Mutation by mutation: a minibinder against a DUF3303 domain-containing protein

The target is a DUF3303 domain-containing protein from Nitrososphaerota.

Target sequence: MAQDSGYFLFSVTAVHSPESCPLNNNDSKQIFLHLDSKIKKNLKTFDIKRLVEFYVSVLEHQWTLIFEAKNAHDIEKLCIEIGMSKYNTIKIVPLNRFDIVIKKLRTEQKQALES

Starting minibinder: SRTVRLRLTPEQAYDFVRRYFPGLDDDDRRLARRFLEDVEEARRRGDVTLYVELTERDDGTARLILEAVQDDGLGNIEIQYLQIDASRDAFTLQ

Structure prediction before any mutation:
Amino acid sequence: MAQDSGYFLFSVTAVHSPESCPLNNNDSKQIFLHLDSKIKKNLKTFDIKRLVEFYVSVLEHQWTLIFEAKNAHDIEKLCIEIGMSKYNTIKIVPLNRFDIVIKKLRTEQKQALES
Amino acid sequence: SRTVRLRLTPEQAYDFVRRYFPGLDDDDRRLARRFLEDVEEARRRGDVTLYVELTERDDGTARLILEAVQDDGLGNIEIQYLQIDASRDAFTLQ
Repeated sequence: MAQDSGYFLFSVTAVHSPESCPLNNNDSKQIFLHLDSKIKKNLKTFDIKRLVEFYVSVLEHQWTLIFEAKNAHDIEKLCIEIGMSKYNTIKIVPLNRFDIVIKKLRTEQKQALES
Repeated sequence: SRTVRLRLTPEQAYDFVRRYFPGLDDDDRRLARRFLEDVEEARRRGDVTLYVELTERDDGTARLILEAVQDDGLGNIEIQYLQIDASRDAFTLQ
């Protein structure tokens, strides 16, 4: 269900090898240290409404970000611009809020019982 | 700079990666393998559209992007991609 502006939630998963981890690779470390500032500087440039969350899993060598944006391509352009894609594979996945999904399922179940 | 973007069949995408795989360093090879595994998993869920994009820059560098796009059936898309940066000469091998 789109808002008036057409913004949706997306998860971004960035996965690197142990050898590419910021803890073990200096070039990757410099990219990582500047990610937050580069994201904030570039949100409006790529028509991304906001960065919702940014989490890191050391053991899985993985970063997880949540963005509010119009589409996945705008997020892809941001990730390329800020250098995040140099040492990571990137997956950008549209998300739906649980409460919206469960509401739809409950409505569909009610309609099926009333037929 | 110059950019070329092509839509590929799955066979063409695998052949493209296979041609470049021996020339990749260990990090790029691991990322490429991960990307292919993720694409195979996505294809089990439905049709995937594959693209390759090559950007050649005047300073002798080049950027290769392998991209997989999948429609979620709800008006959005899922994107998975791999970026490889190298000298332009690395991407002119026959």

Every structure and binding effect described here is a computed prediction; nothing was measured in a laboratory.

1. Does the E78D variant gain or lose affinity for the target compared with the starting design, which is the first working design? E78 sits on the binder's strand 4, where its side chain lies against V93 on a strand of the target. The prediction is a loss of affinity, so E78 stays. D78 still rests against V93, while two neighbors in the binder, D72 and I77, lose their contacts with the target's P94 and H73. Aspartate keeps the negative charge on a shorter side chain, but the contacts alone don't settle why that should matter.

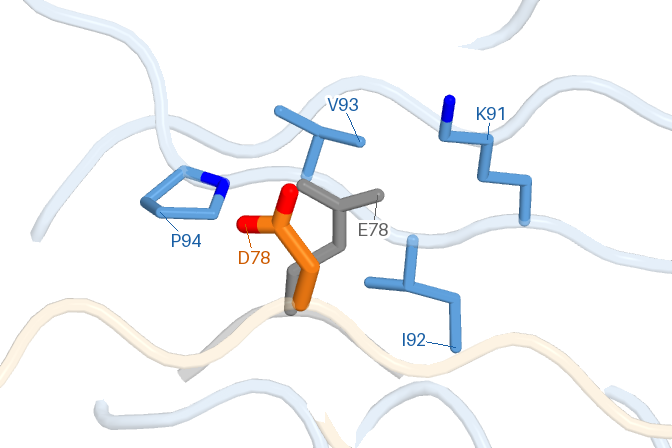
E78D on the binder, with the old side chain in gray, the new one in orange and the target's K91, I92, V93 and P94 in blue. Each close-up shows one of several predicted models, with close polar atoms joined by dashes; the text goes by what most predictions agree on, which may be fewer bonds.

2. Would F35K + I65V hurt how this binder sticks to the target? F35, on the binder's helix 2, makes only slight contact with the target's T89, and I65, on strand 3, only grazes the target's I80. Yes, the pair is predicted to hurt badly, and neither mutation is kept. The model can't place the variant reliably against the target, so there are no new contacts to read. Swapping an oily aromatic ring for a charged lysine is the more drastic change and perhaps the likelier cause, but this round can't separate the two.

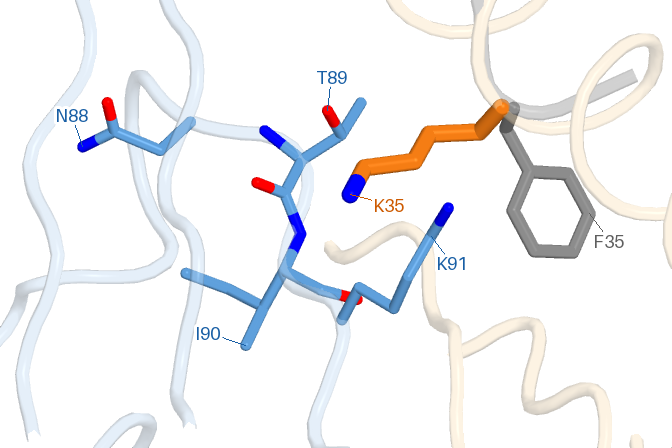
F35K, laid onto the earlier design's pose, with the target's N88, T89, I90 and K91.

3. Does the E67D variant bind the target less well than the working design? E67 is on the binder's strand 3, close to the target's E76, and the two negative charges should repel each other mildly. Yes, it is predicted to bind far less well, and E67 remains. No dependable pose comes out for D67. Since the charge is unchanged, the shorter side chain is the plausible suspect: this spot may need glutamate's full length.

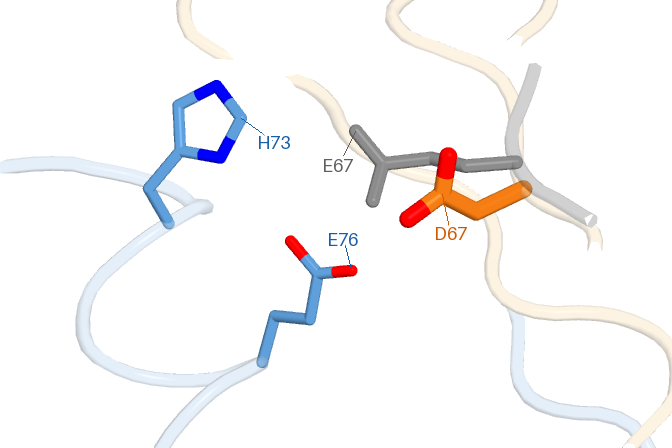
E67D, laid onto the earlier design's pose, with the target's H73 and E76.

4. Does the E67R variant enhance binding of the binder to the target? The same glutamate is replaced, this time with a long, positively charged side chain that could in principle attract the target's E76. No, the prediction is a large reduction in binding, and the working design is unchanged. Again the model finds no trustworthy placement. Whatever E67 contributes, relieving its repulsion with E76 doesn't appear to be enough to replace it.

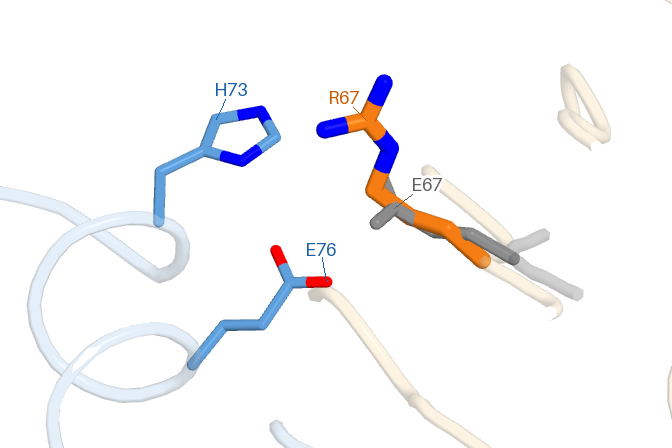
E67R, laid onto the earlier design's pose, with the target's H73 and E76.

5. Does R63E raise, lower or preserve binding to the target? R63, on the binder's strand 3, lays its long side chain against I80 on a target helix. The mutation is predicted to lower binding, so R63 stays. E63 has no lasting contact with the target, and the losses spread: the binder's R30 gives up its salt bridge with the target's E19, and L31 lets go of Y87 and N88. A likely reason is that a shorter, acidic side chain offers the oily I80 little to pack against.

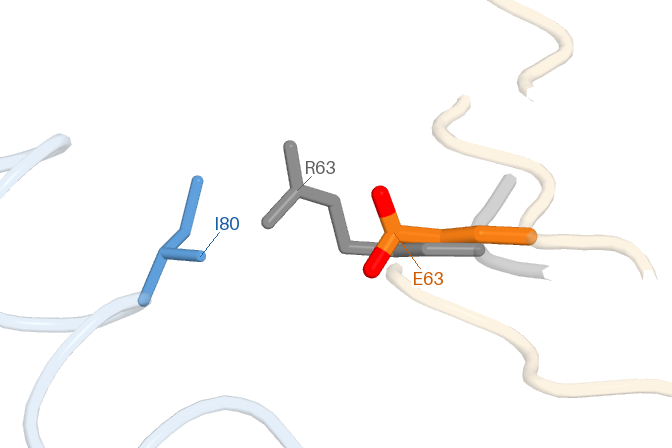
R63E on the binder, with the target's I80.

6. Does the E78S variant gain or lose affinity compared with the working design? This returns to E78, beside the target's V93, and swaps in a small, uncharged side chain. Neither: affinity is predicted to be about the same, and E78 is kept. S78 still touches V93, and D72 and I77 lose the same contacts as they did with D78. So neither those losses nor the missing length explains why aspartate fared worse. The negative charge, at least, seems dispensable here.

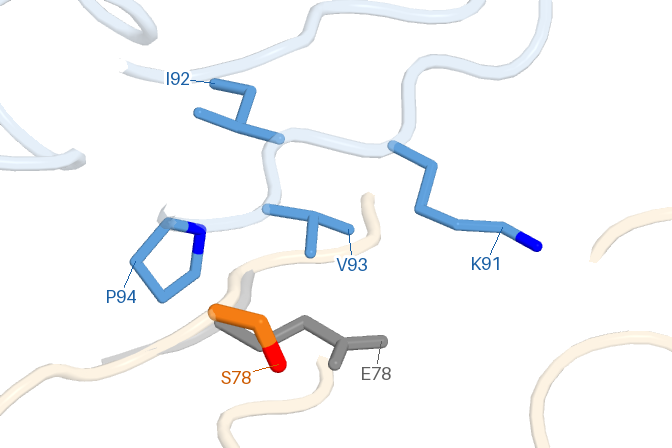
E78S on the binder, with the target's K91, I92, V93 and P94.

7. Would R63Y + I65V hurt how this binder sticks to the target? R63 packs against the target's I80, and I65, two residues along the same strand, just grazes it. No, the pair should help, by prediction, and both mutations join the working design. Y63 keeps the contact with I80, while V65 lies lightly near E76 and I80. A broad aromatic ring is a natural partner for an oily isoleucine, though the two mutations arrived together and the gain can't be assigned to either.

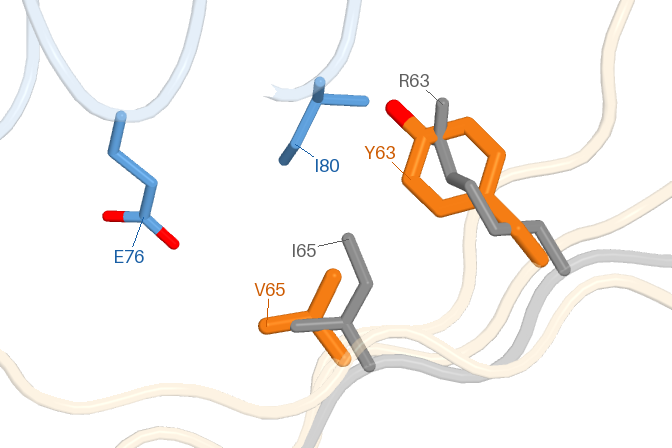
R63Y + I65V on the binder, with the target's E76 and I80.

8. Does the E67F variant bind the target less well than the working design? In the updated design, the binder's E67 hydrogen-bonds to the target's H73 while still sitting near the like-charged E76. Yes, far less well, according to the prediction, and E67 is retained. F67 gets no reliable pose. Phenylalanine is bulky and has no polar group on its side chain, so it can't replace that hydrogen bond.

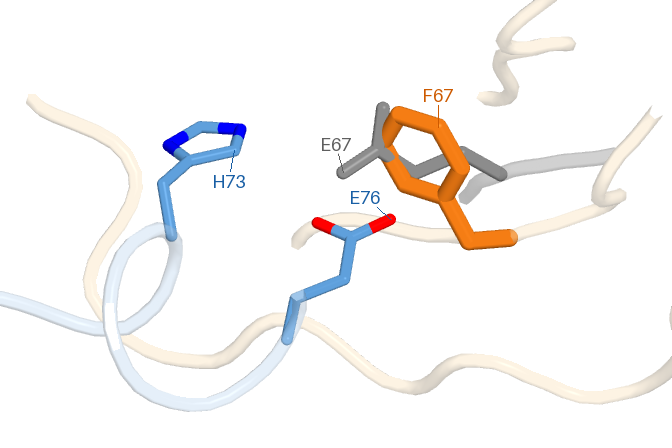
E67F, laid onto the earlier design's pose, with the target's H73 and E76.

9. Does R30Y + I77W enhance binding of the binder to the target? R30, on helix 2, forms a salt bridge with the target's E19 and a hydrogen bond with S17; I77, on strand 4, lightly touches several target residues, among them F10, H73 and P94. No, binding is predicted to be essentially unaltered, and neither mutation is carried forward. Y30 packs on H16 and S17 instead, W77 keeps most of its light contacts, and the binder's D27 loses its hydrogen bond to S20. New aromatic contact may offset the lost salt bridge, but the pair can't be untangled.

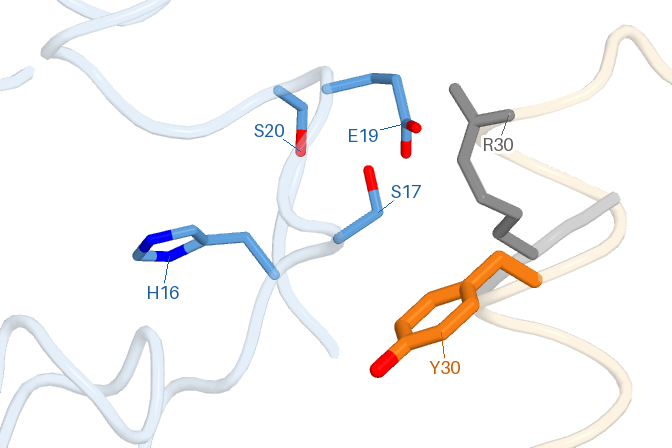
R30Y on the binder, with the target's H16, S17, E19 and S20.

10. Does L74F raise, lower or preserve binding to the target? L74 lies in a binder loop and makes only a passing contact with the target's N96. The mutation is predicted to raise binding, and F74 enters the working design. The new ring packs on N96, V101 and K104, and the neighboring D72 picks up a hydrogen bond to N96. The larger, flatter side chain probably covers target surface that leucine was too small to reach.

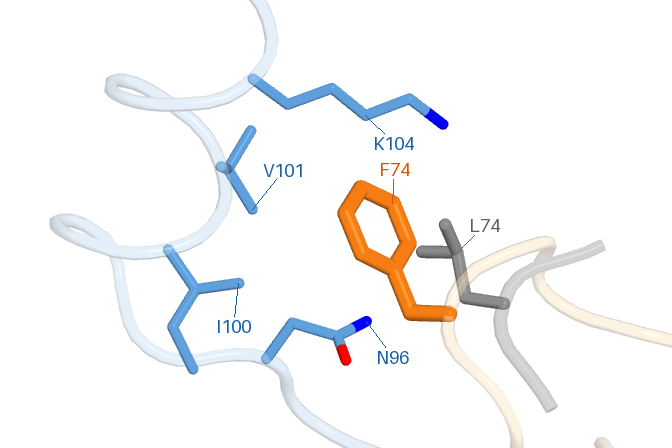
L74F on the binder, with the target's N96, I100, V101 and K104.

11. Does the A42E variant gain or lose affinity compared with the working design? A42 is on the binder's helix 2 and has no lasting contact with the target. Neither: affinity is predicted to hold steady, and A42 stays. E42 doesn't reach the target either, which fits the flat result.

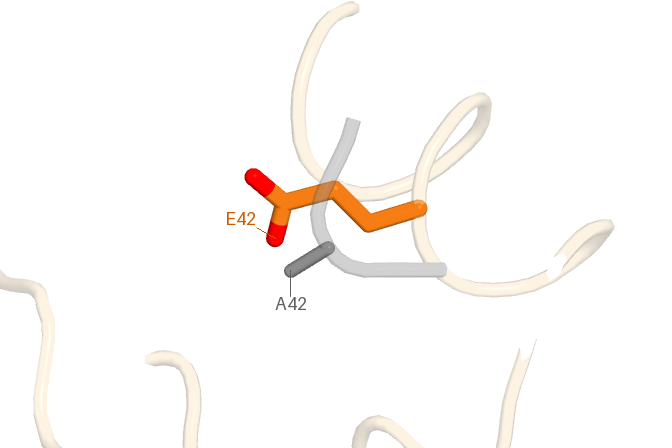
A42E on the binder, where no target residue is close enough to be drawn.

12. Would Y63N hurt how this binder sticks to the target? Y63 now packs its ring against the target's I80. Yes, it's predicted to hurt, and Y63 is kept. N63 has no steady contact with the target. Asparagine is small and polar, so it probably leaves I80 without an oily partner, much as glutamate seemed to at this position.

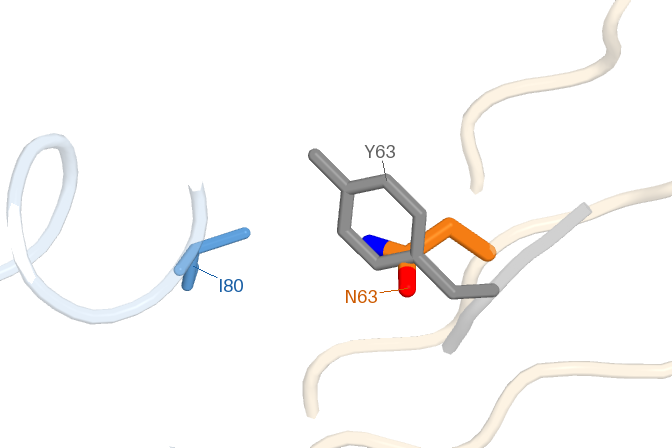
Y63N on the binder, with the target's I80.

13. Does the L82I variant bind the target less well than the working design? L82, on the binder's strand 4, only skims the target's T89. No, it is predicted to bind better, and I82 is carried forward. The new side chain packs properly on T89. Leucine and isoleucine are equally oily and equal in size, so the difference probably lies in where the side chain branches.

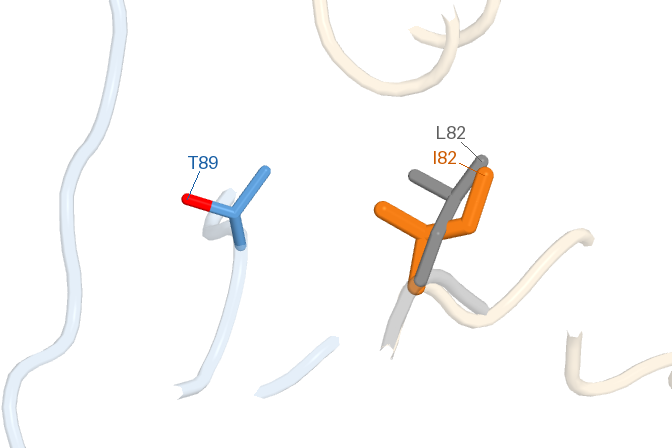
L82I on the binder, with the target's T89.

14. Does the D85N variant enhance binding of the binder to the target? D85, near the end of strand 4, has a faint contact with the target's K86. No, binding is predicted to be unaltered, and D85 remains. N85 touches K86 just as faintly, though the binder's R34 gains contact with H16. Losing a negative charge beside a lysine might be expected to cost something, but the contact is probably too slight for it to show.

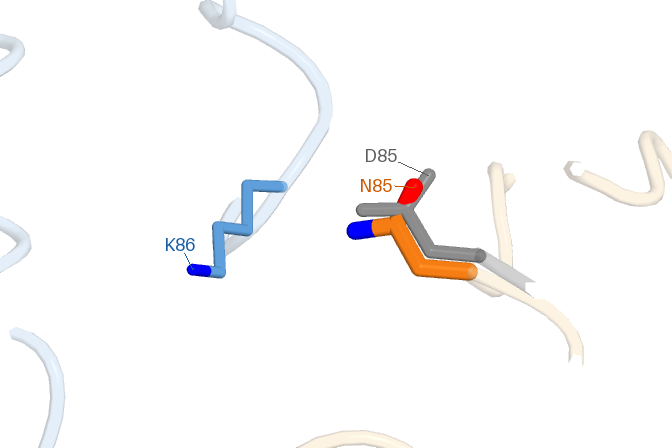
D85N on the binder, with the target's K86.

15. Does L31I raise, lower or preserve binding to the target? L31, on helix 2, packs on the target's Y87, N88 and T89. The mutation is predicted to lower binding, so L31 stays. I31 keeps Y87 and T89 but loses N88, even as its backbone gains a hydrogen bond to T89. With size and oiliness matched, the change in branching seems to suit this pocket less well.

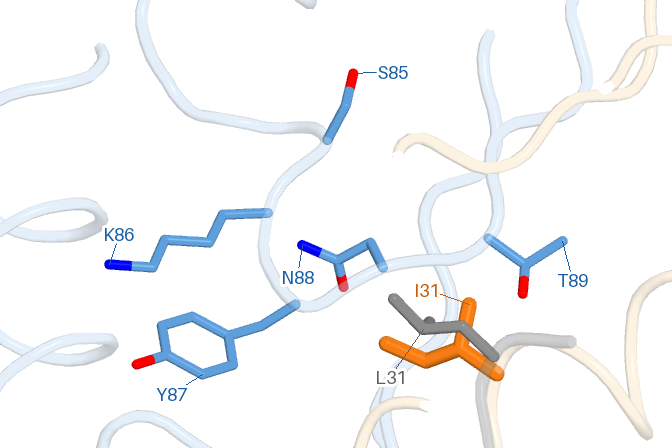
L31I on the binder, with the target's S85, K86, Y87, N88 and T89.

16. Does the E67V variant gain or lose affinity compared with the working design? E67 still sits close to the target's E76, and valine would remove both its charge and much of its length. It loses a great deal of affinity, by prediction, and E67 stays. V67 has no dependable pose. A small, oily side chain offers neither the reach nor the polarity of glutamate.

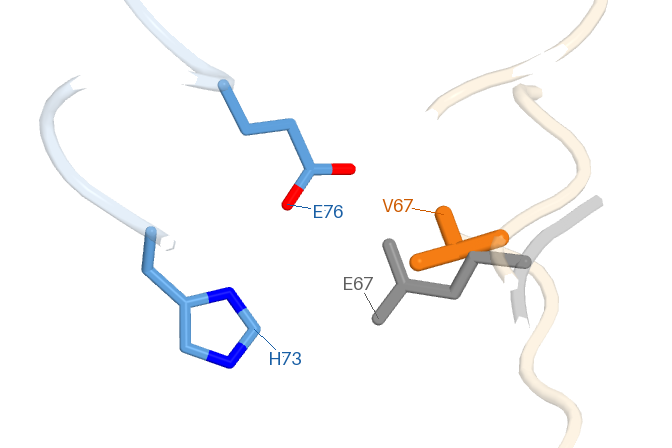
E67V, laid onto the earlier design's pose, with the target's H73 and E76.

The best design overall therefore carries R63Y, I65V, L74F and L82I, and it is predicted to bind far better than the starting one.

Final minibinder: SRTVRLRLTPEQAYDFVRRYFPGLDDDDRRLARRFLEDVEEARRRGDVTLYVELTERDDGTAYLVLEAVQDDGFGNIEIQYIQIDASRDAFTLQ

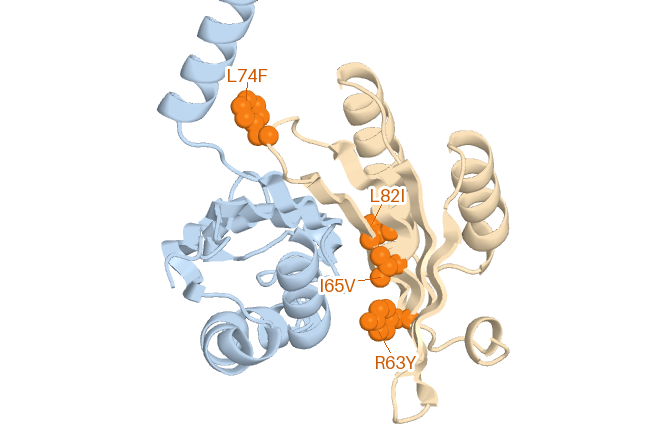
The whole final complex, with the target in pale blue, the binder in pale orange and the side chains that differ from the start shown as orange spheres.

What does this target want from a binder? The predictions favor glutamate at position 67 above all: shorter, positively charged, aromatic and small oily replacements all fail badly there, despite the nearby negative charge of the target's E76. Position 63 faces the target's I80 and favors a side chain with enough surface to cover it. Tyrosine looks best, though it arrived with I65V; glutamate and asparagine are poor choices.

Oily side chains also matter at three other positions, and their shape counts. Position 74 favors a large aromatic ring over N96, V101 and K104; position 82 prefers isoleucine against T89; position 31 prefers leucine against Y87, N88 and T89. Position 35 probably shouldn't take a lysine, although that evidence comes from a paired change. I65V looks tolerable, since it also appears in the improved design.

Other positions are more forgiving. Position 78 accepts serine but not aspartate, for reasons the contacts don't reveal, while A42E and D85N change little. R30Y and I77W are neutral only as a pair, so neither should be assumed harmless alone.